Design review of a minibinder against an ArnR1-like winged helix-turn-helix protein

The site on this target is largely hydrophobic, with leucine, isoleucine, methionine and aromatic side chains spread over helices and loops, alongside polar and charged residues. The chemical problem is to cover an uneven, oily surface without cutting polar groups off from water and leaving them unpaired. The target is an ArnR1-like winged helix-turn-helix domain-containing protein from Candidatus Nitrososphaera gargensis.

Target sequence: MQLMKIIEDSYLNGRGIMSVDELISALGSFDSFTLRRQILTLEGKGLVKKSERGYMLTEKGKQKLQDFLQKK

The starting design is an 84-residue minibinder that meets the target with two helices.

Starting sequence: SPEVQREAQIVAMFLVLIILLKILLEDAEEELAADPNDRATQANIRDLRRLIRAHERVYRRSVRRLRRALERAARAASGGSPHN

In silico complex, binder last:
């Protein structure tokens, strides 16, 4: 499936970026304060780090994502 | 198919975010098991569950948008006639 390939290529093996602005735009109406607070928590746990265009996974974040996808 | 690729990237971004939120929830649930009377952890779990459900609802909507884009691409490839 192309979706799993995108996750592997962009987020596990690449520099995939979670753009908060793109997420909010795609959602239409969303509590951006709550989203930003949880992203700060992810950063504090070392799973994501800030970049110019949003947030990207750290190596720890990639490992946690991969472990989660493989538990099933 | 540029439309399909764009929609798939949006869906993938939401899915990754939902998974990261679920990882936070698992951590919070372990914290609560170690200290069941921790009110701050109880509140965080409620917030995370609410946020995950909200994102899953929007994620399902984005998956339907992707599915329609795939159907349009398949029709164009098989010579379907709706718009040309």
């Amino acid at each position: 499936m192309q979706l799993m390939k995108i996750i592997e290529d962009s987020y596990l093996n690449g520099r995939g970026i979670m753009s908060v602005d793109e997420l909010i735009s795609a959602l239409g109406s969303f509590d951006s304060f709550t989203l930003r607070r949880q992203i700060l928590t992810l950063e504090g746990k070392g799973l994501v780090k800030k970049s110019e265009r949003g947030y990207m996974l750290t190596e720890k974040g990639k490992q946690k994502l991969q472990d989660f996808l493989q538990k099933k | 198919s540029p439309e399909v690729q764009r929609e798939a990237q949006i869906v993938a971004m939401f899915l990754v975010l939902i998974i990261l939120l679920k990882i936070l929830l698992e951590d919070a649930e372990e914290e609560l098991a170690a200290d069941p009377n921790d009110r701050a952890t109880q509140a965080n779990i409620r917030d995370l569950r609410r946020l995950i459900r909200a994102h899953e609802r929007v994620y399902r909507r984005s998956v339907r948008r992707l599915r329609r884009a795939l159907e349009r691409a398949a029709r164009a490839a098989s010579g379907g006639s709706p718009h040309n």

None of these binders has been made or tested, so all structures and binding outcomes are computed predictions. Each candidate is built from the best design so far, called the reference, and compared with it. Every change is to the binder.

1. F14M replaces a phenylalanine in the binder's first helix that rests against target L23 and L27. Carrying F14M, the binder is predicted to be about as strong as the reference, so the change is dropped. Methionine still reaches target L23, which suggests that the ring is dispensable here.

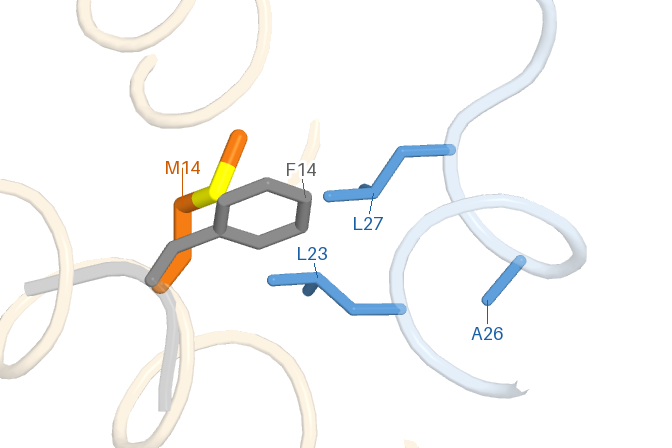
F14M with target L23, A26 and L27; in the close-ups, the old side chain is gray, the new one orange and target residues blue. The close-ups each come from a single predicted structure, whose polar contacts are dashed; the discussion ignores those that don't recur across predictions.

2. E31W puts tryptophan in place of a first-helix glutamate that has no lasting contact with the target. Predicted affinity for the variant stays about the same, and the reference stands. The tryptophan finds no steady partner either, so its large surface probably goes unused.

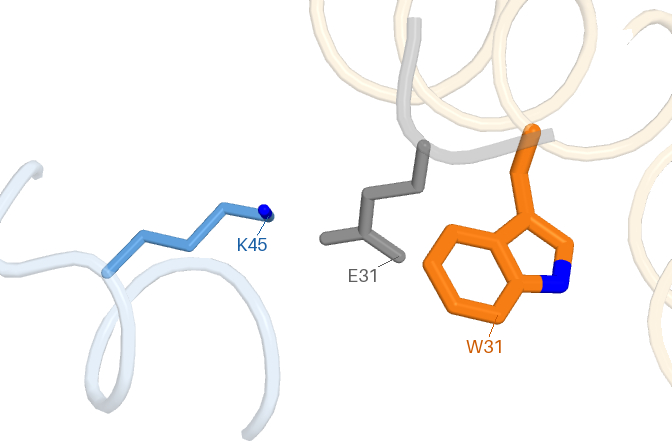
E31W, shown with target K45.

3. V58G removes a second-helix side chain that touches target L27. Think of V58G as roughly neutral for predicted binding; it is not carried forward. The contact disappears while others rearrange along the first helix, so either the valine contributes little or the rearrangement makes up for it.

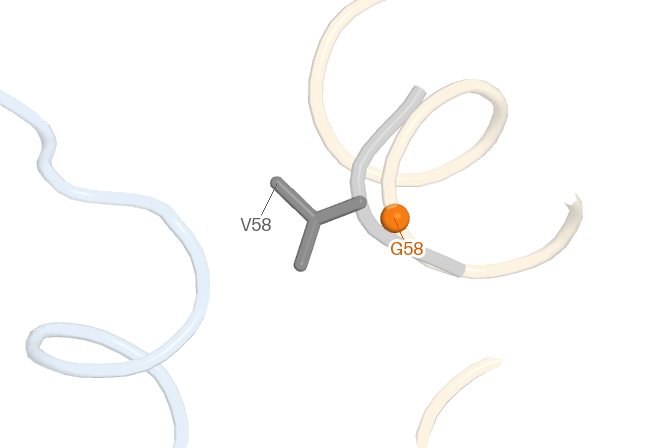
V58G, with the old binder laid onto the new pose and no target residue near enough to draw.

4. D27F places an aromatic ring where a first-helix aspartate makes no consistent target contact. Swapped into the reference, the change does little to modelled binding and is set aside. The ring lies against target K45, but the binder shifts, and contacts gained along its first helix may simply offset those lost.

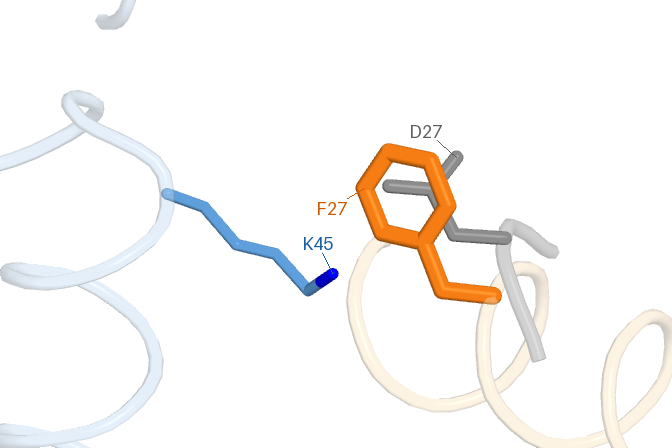
D27F, shown with target K45.

5. E26F replaces a first-helix glutamate that forms a salt bridge with target K71. With E26F, the binder is expected to hold the target much as before, and the reference is unchanged. The binder shifts, the bridge is lost and the ring finds no stable contact. The bridge seems to be worth little, as is common for charge pairs exposed to water.

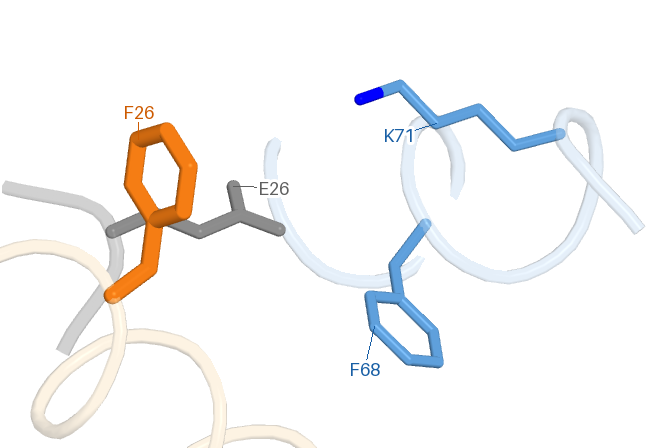
E26F with target F68 and K71.

6. L17I exchanges a first-helix leucine, which only grazes target M18 and L35, for its isomer. By prediction, the variant should bind more tightly than the reference, and it becomes the new reference. Isoleucine settles against target M18 and L23, probably because branching nearer the backbone puts its bulk where this patch can receive it. Elsewhere, binder L24 and N44 engage target Q38 and binder R50 pairs with target D31, while binder F14 loses target L27. Both Q38 contacts also appear with the neutral E31W, which makes local fit the likelier explanation.

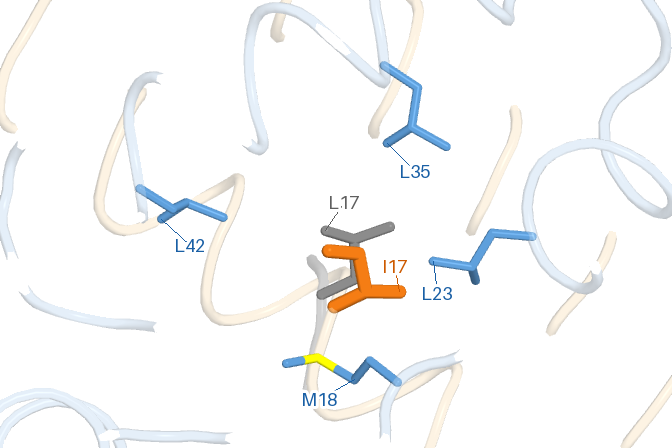
L17I with target M18, L23, L35 and L42.

7. H55F changes a second-helix histidine that leans on target L27. Carrying H55F, the design is predicted to be a stronger binder than the reference, and the change is kept alongside L17I. Phenylalanine spans target L23, L27 and L35, and a slightly larger, less polar ring plausibly suits this leucine cluster better. Binder L51 also gains target F30, while binder R50 and L51 both let go of target D31.

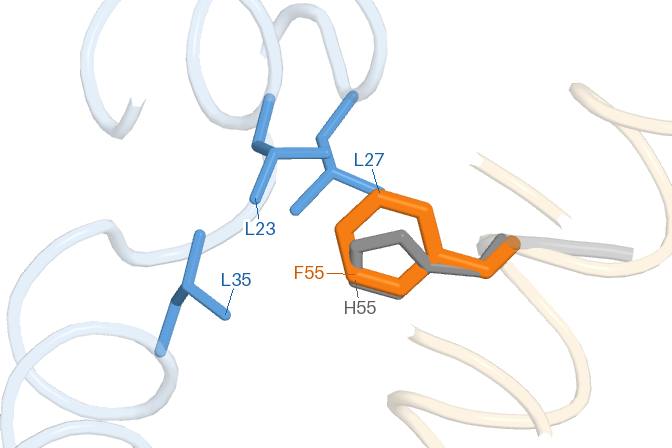
H55F with target L23, L27 and L35.

8. L20N introduces an amide at a first-helix leucine that sits among target M18, L42 and L57. Predicted affinity goes down, so leucine stays. Of those partners, asparagine retains only L42. It probably fills the space less well, and its amide would have to give up water among side chains that offer little hydrogen bonding in return.

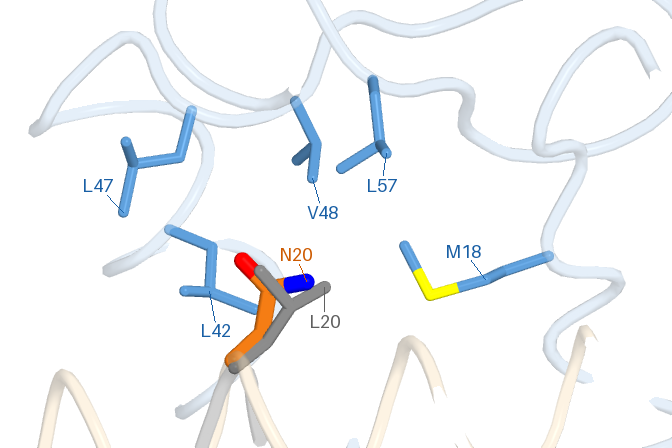
L20N with target M18, L42, L47, V48 and L57.

9. M13A shortens a first-helix methionine that lies across target M18 and L23. Think of M13A as a downgrade to predicted binding; the reference keeps its methionine. Alanine merely brushes target M18, and binder L20 loses its own contact with that residue. A methyl group is apparently unable to reproduce the fit of the long, flexible side chain.

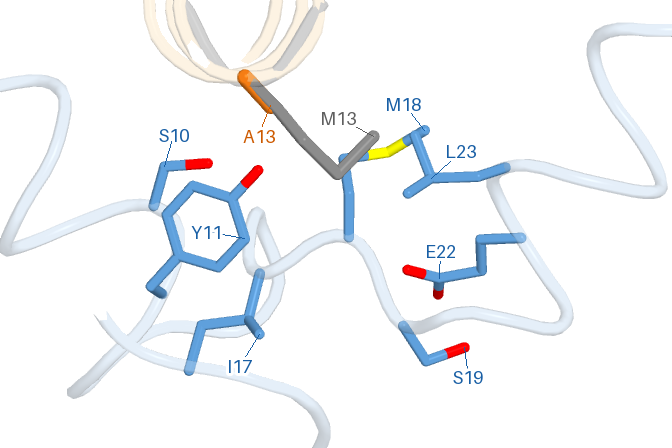
M13A with nearby target residues, including Y11, M18 and L23.

10. V11A trims a first-helix valine that touches target L3. Swapped into the reference, the change leaves computed binding about where it is and is not adopted. Alanine meets target I7 instead, and binder A12 and Y59 pick up target Y11 and I7, respectively. This part of the interface seems able to trade one set of nonpolar contacts for another.

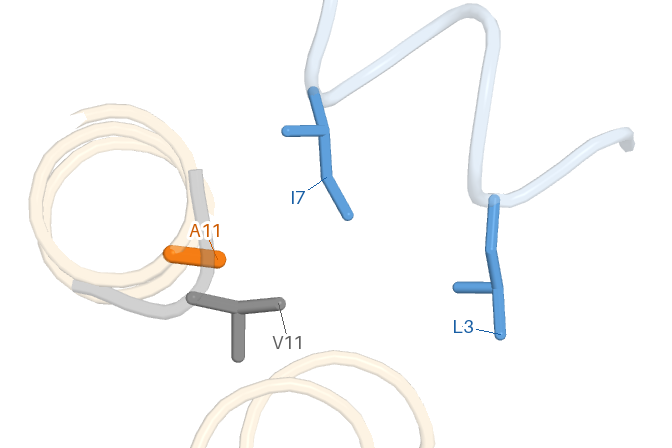
V11A with target L3 and I7.

11. M13Y puts tyrosine in place of the methionine that contacts target M18 and L23. With M13Y, the binder is expected to bind less avidly, and the change is discarded. Tyrosine loses both partners and only skims target I17. Since a small side chain and a bulky, rigid one both fall short, the position probably depends on methionine's combination of reach and flexibility.

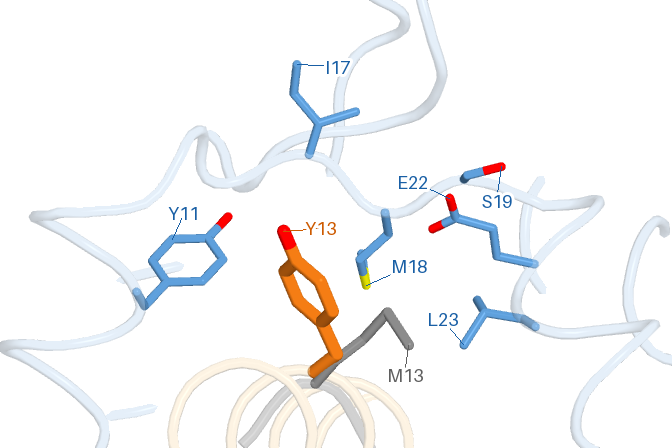
M13Y with nearby target residues, including I17, M18 and L23.

12. E26N substitutes a shorter, uncharged side chain for the glutamate, which in the present reference just grazes target F68. The variant should, by prediction, bind about as well as the reference, which remains in place. Asparagine has no persistent target contact. Together with E26F, this suggests that the position adds little to the interface.

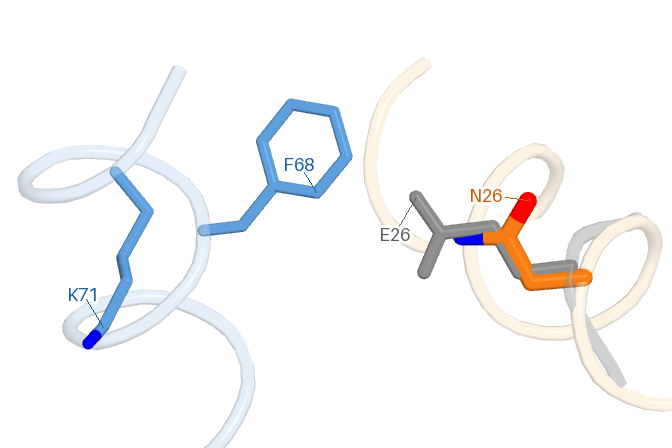
E26N with target F68 and K71.

13. V4A shrinks a valine near the start of the first helix, in marginal contact with target M1. Carrying V4A, the binder is predicted to differ little from the reference, and valine is retained. Alanine makes no steady contact, but there is probably little to lose at this edge of the site.

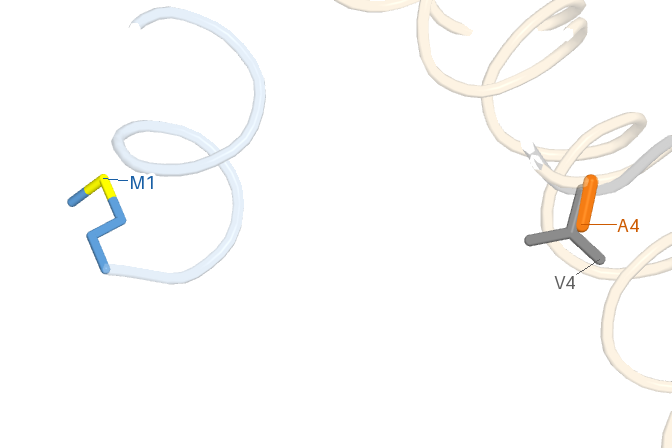
V4A, shown with target M1.

14. R50V replaces a second-helix arginine that lies against target F30. Predicted affinity holds roughly level, and the change is left out. Valine does not engage the target, so the arginine's contact appears expendable, perhaps because binder L51 also covers target F30.

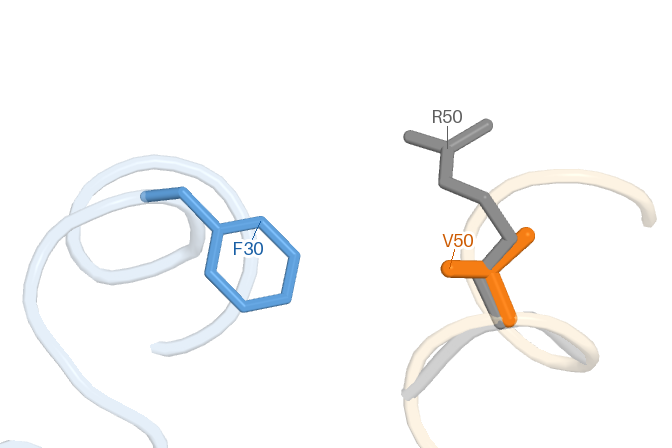
R50V, shown with target F30.

15. F55Y adds a hydroxyl to the binder ring that sits against target L23, L27 and L35. Think of F55Y as about neutral for modelled binding; phenylalanine stays. Tyrosine preserves those contacts and forms a hydrogen bond to the backbone of target L23. The bond may only repay the cost of taking the hydroxyl out of water, leaving the ring to do the work.

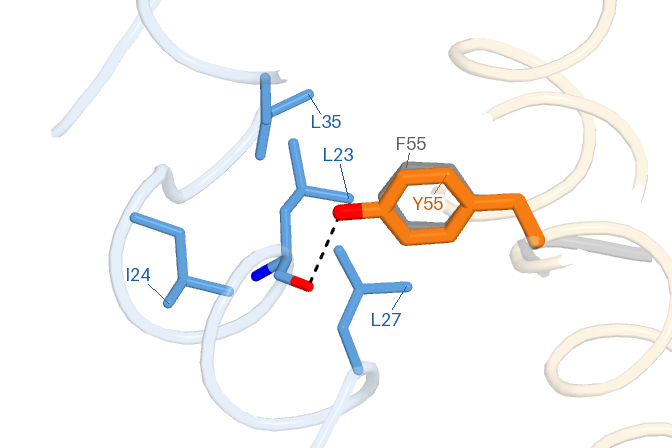
F55Y with target L23, I24, L27 and L35.

16. L51S puts serine at a second-helix leucine that contacts target F30, T34, L35 and Q38. Swapped into the reference, the change impairs predicted binding and is rejected. Serine touches and hydrogen-bonds to target Q38 but gives up the other partners, and contacts along the first helix reshuffle. The new bond probably cannot make up for the lost nonpolar coverage.

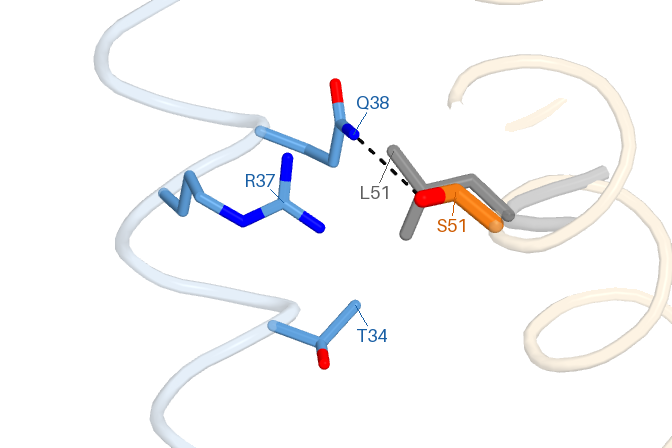
L51S with target T34, R37 and Q38, the old binder laid onto the new pose.

17. A8L enlarges a first-helix alanine that lightly touches target L3 and I6. With A8L, the binder is expected to bind much as before, and the reference is kept. Leucine reaches target Q2, a polar residue near the end of the chain that likely offers little reward for added hydrophobic bulk.

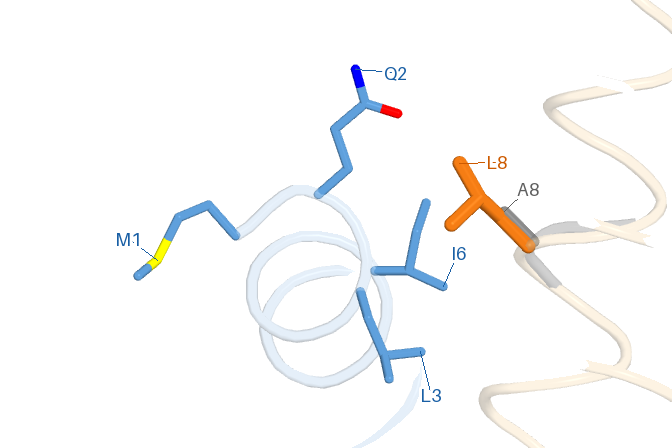
A8L with target M1, Q2, L3 and I6.

The best design overall is L17I+H55F, which is predicted to bind far better than the starting design.

Final sequence: SPEVQREAQIVAMFLVIIILLKILLEDAEEELAADPNDRATQANIRDLRRLIRAFERVYRRSVRRLRRALERAARAASGGSPHN

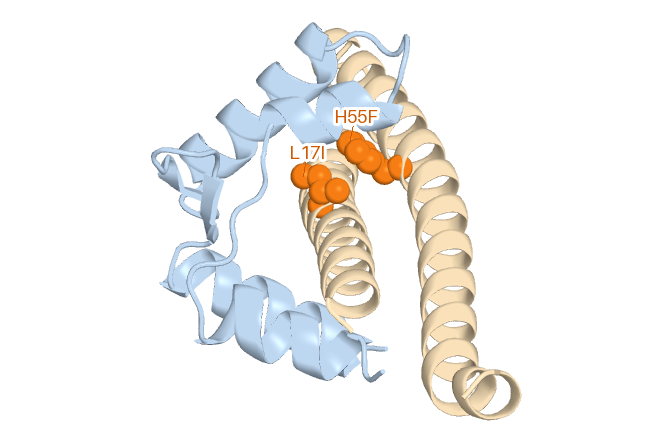
The final complex, with the target pale blue, the binder pale orange and the side chains changed by L17I+H55F as orange spheres.

The predictions favor a closely fitted hydrophobic core supplied by both binder helices. On the first, they favor flexible methionine at position 13 and isoleucine at 17, both against target M18 and L23, with leucine at 20 against target M18, L42 and L57. On the second, they favor leucine at 51 across target F30, T34, L35 and Q38, and phenylalanine or tyrosine at 55 against target L23, L27 and L35. Binder L15, V16, I19, I23 and L24 extend the modelled nonpolar face, while binder D27, N44 and D47 make polar contacts with target K45, Q38 and R37, respectively. Of these binder residues, only D27 is varied, with little effect and before its salt bridge appears.

The changes tried at binder positions 4, 8, 11, 14, 26, 31, 50 and 58 also leave predicted binding about the same, so extra bulk at the margins looks unpromising. The predictions argue against shrinking position 13 or giving it a bulky ring, and against small polar residues at 20 or 51, even where a hydrogen bond forms. They favor matching the shape of the target's nonpolar surface at the center of the site.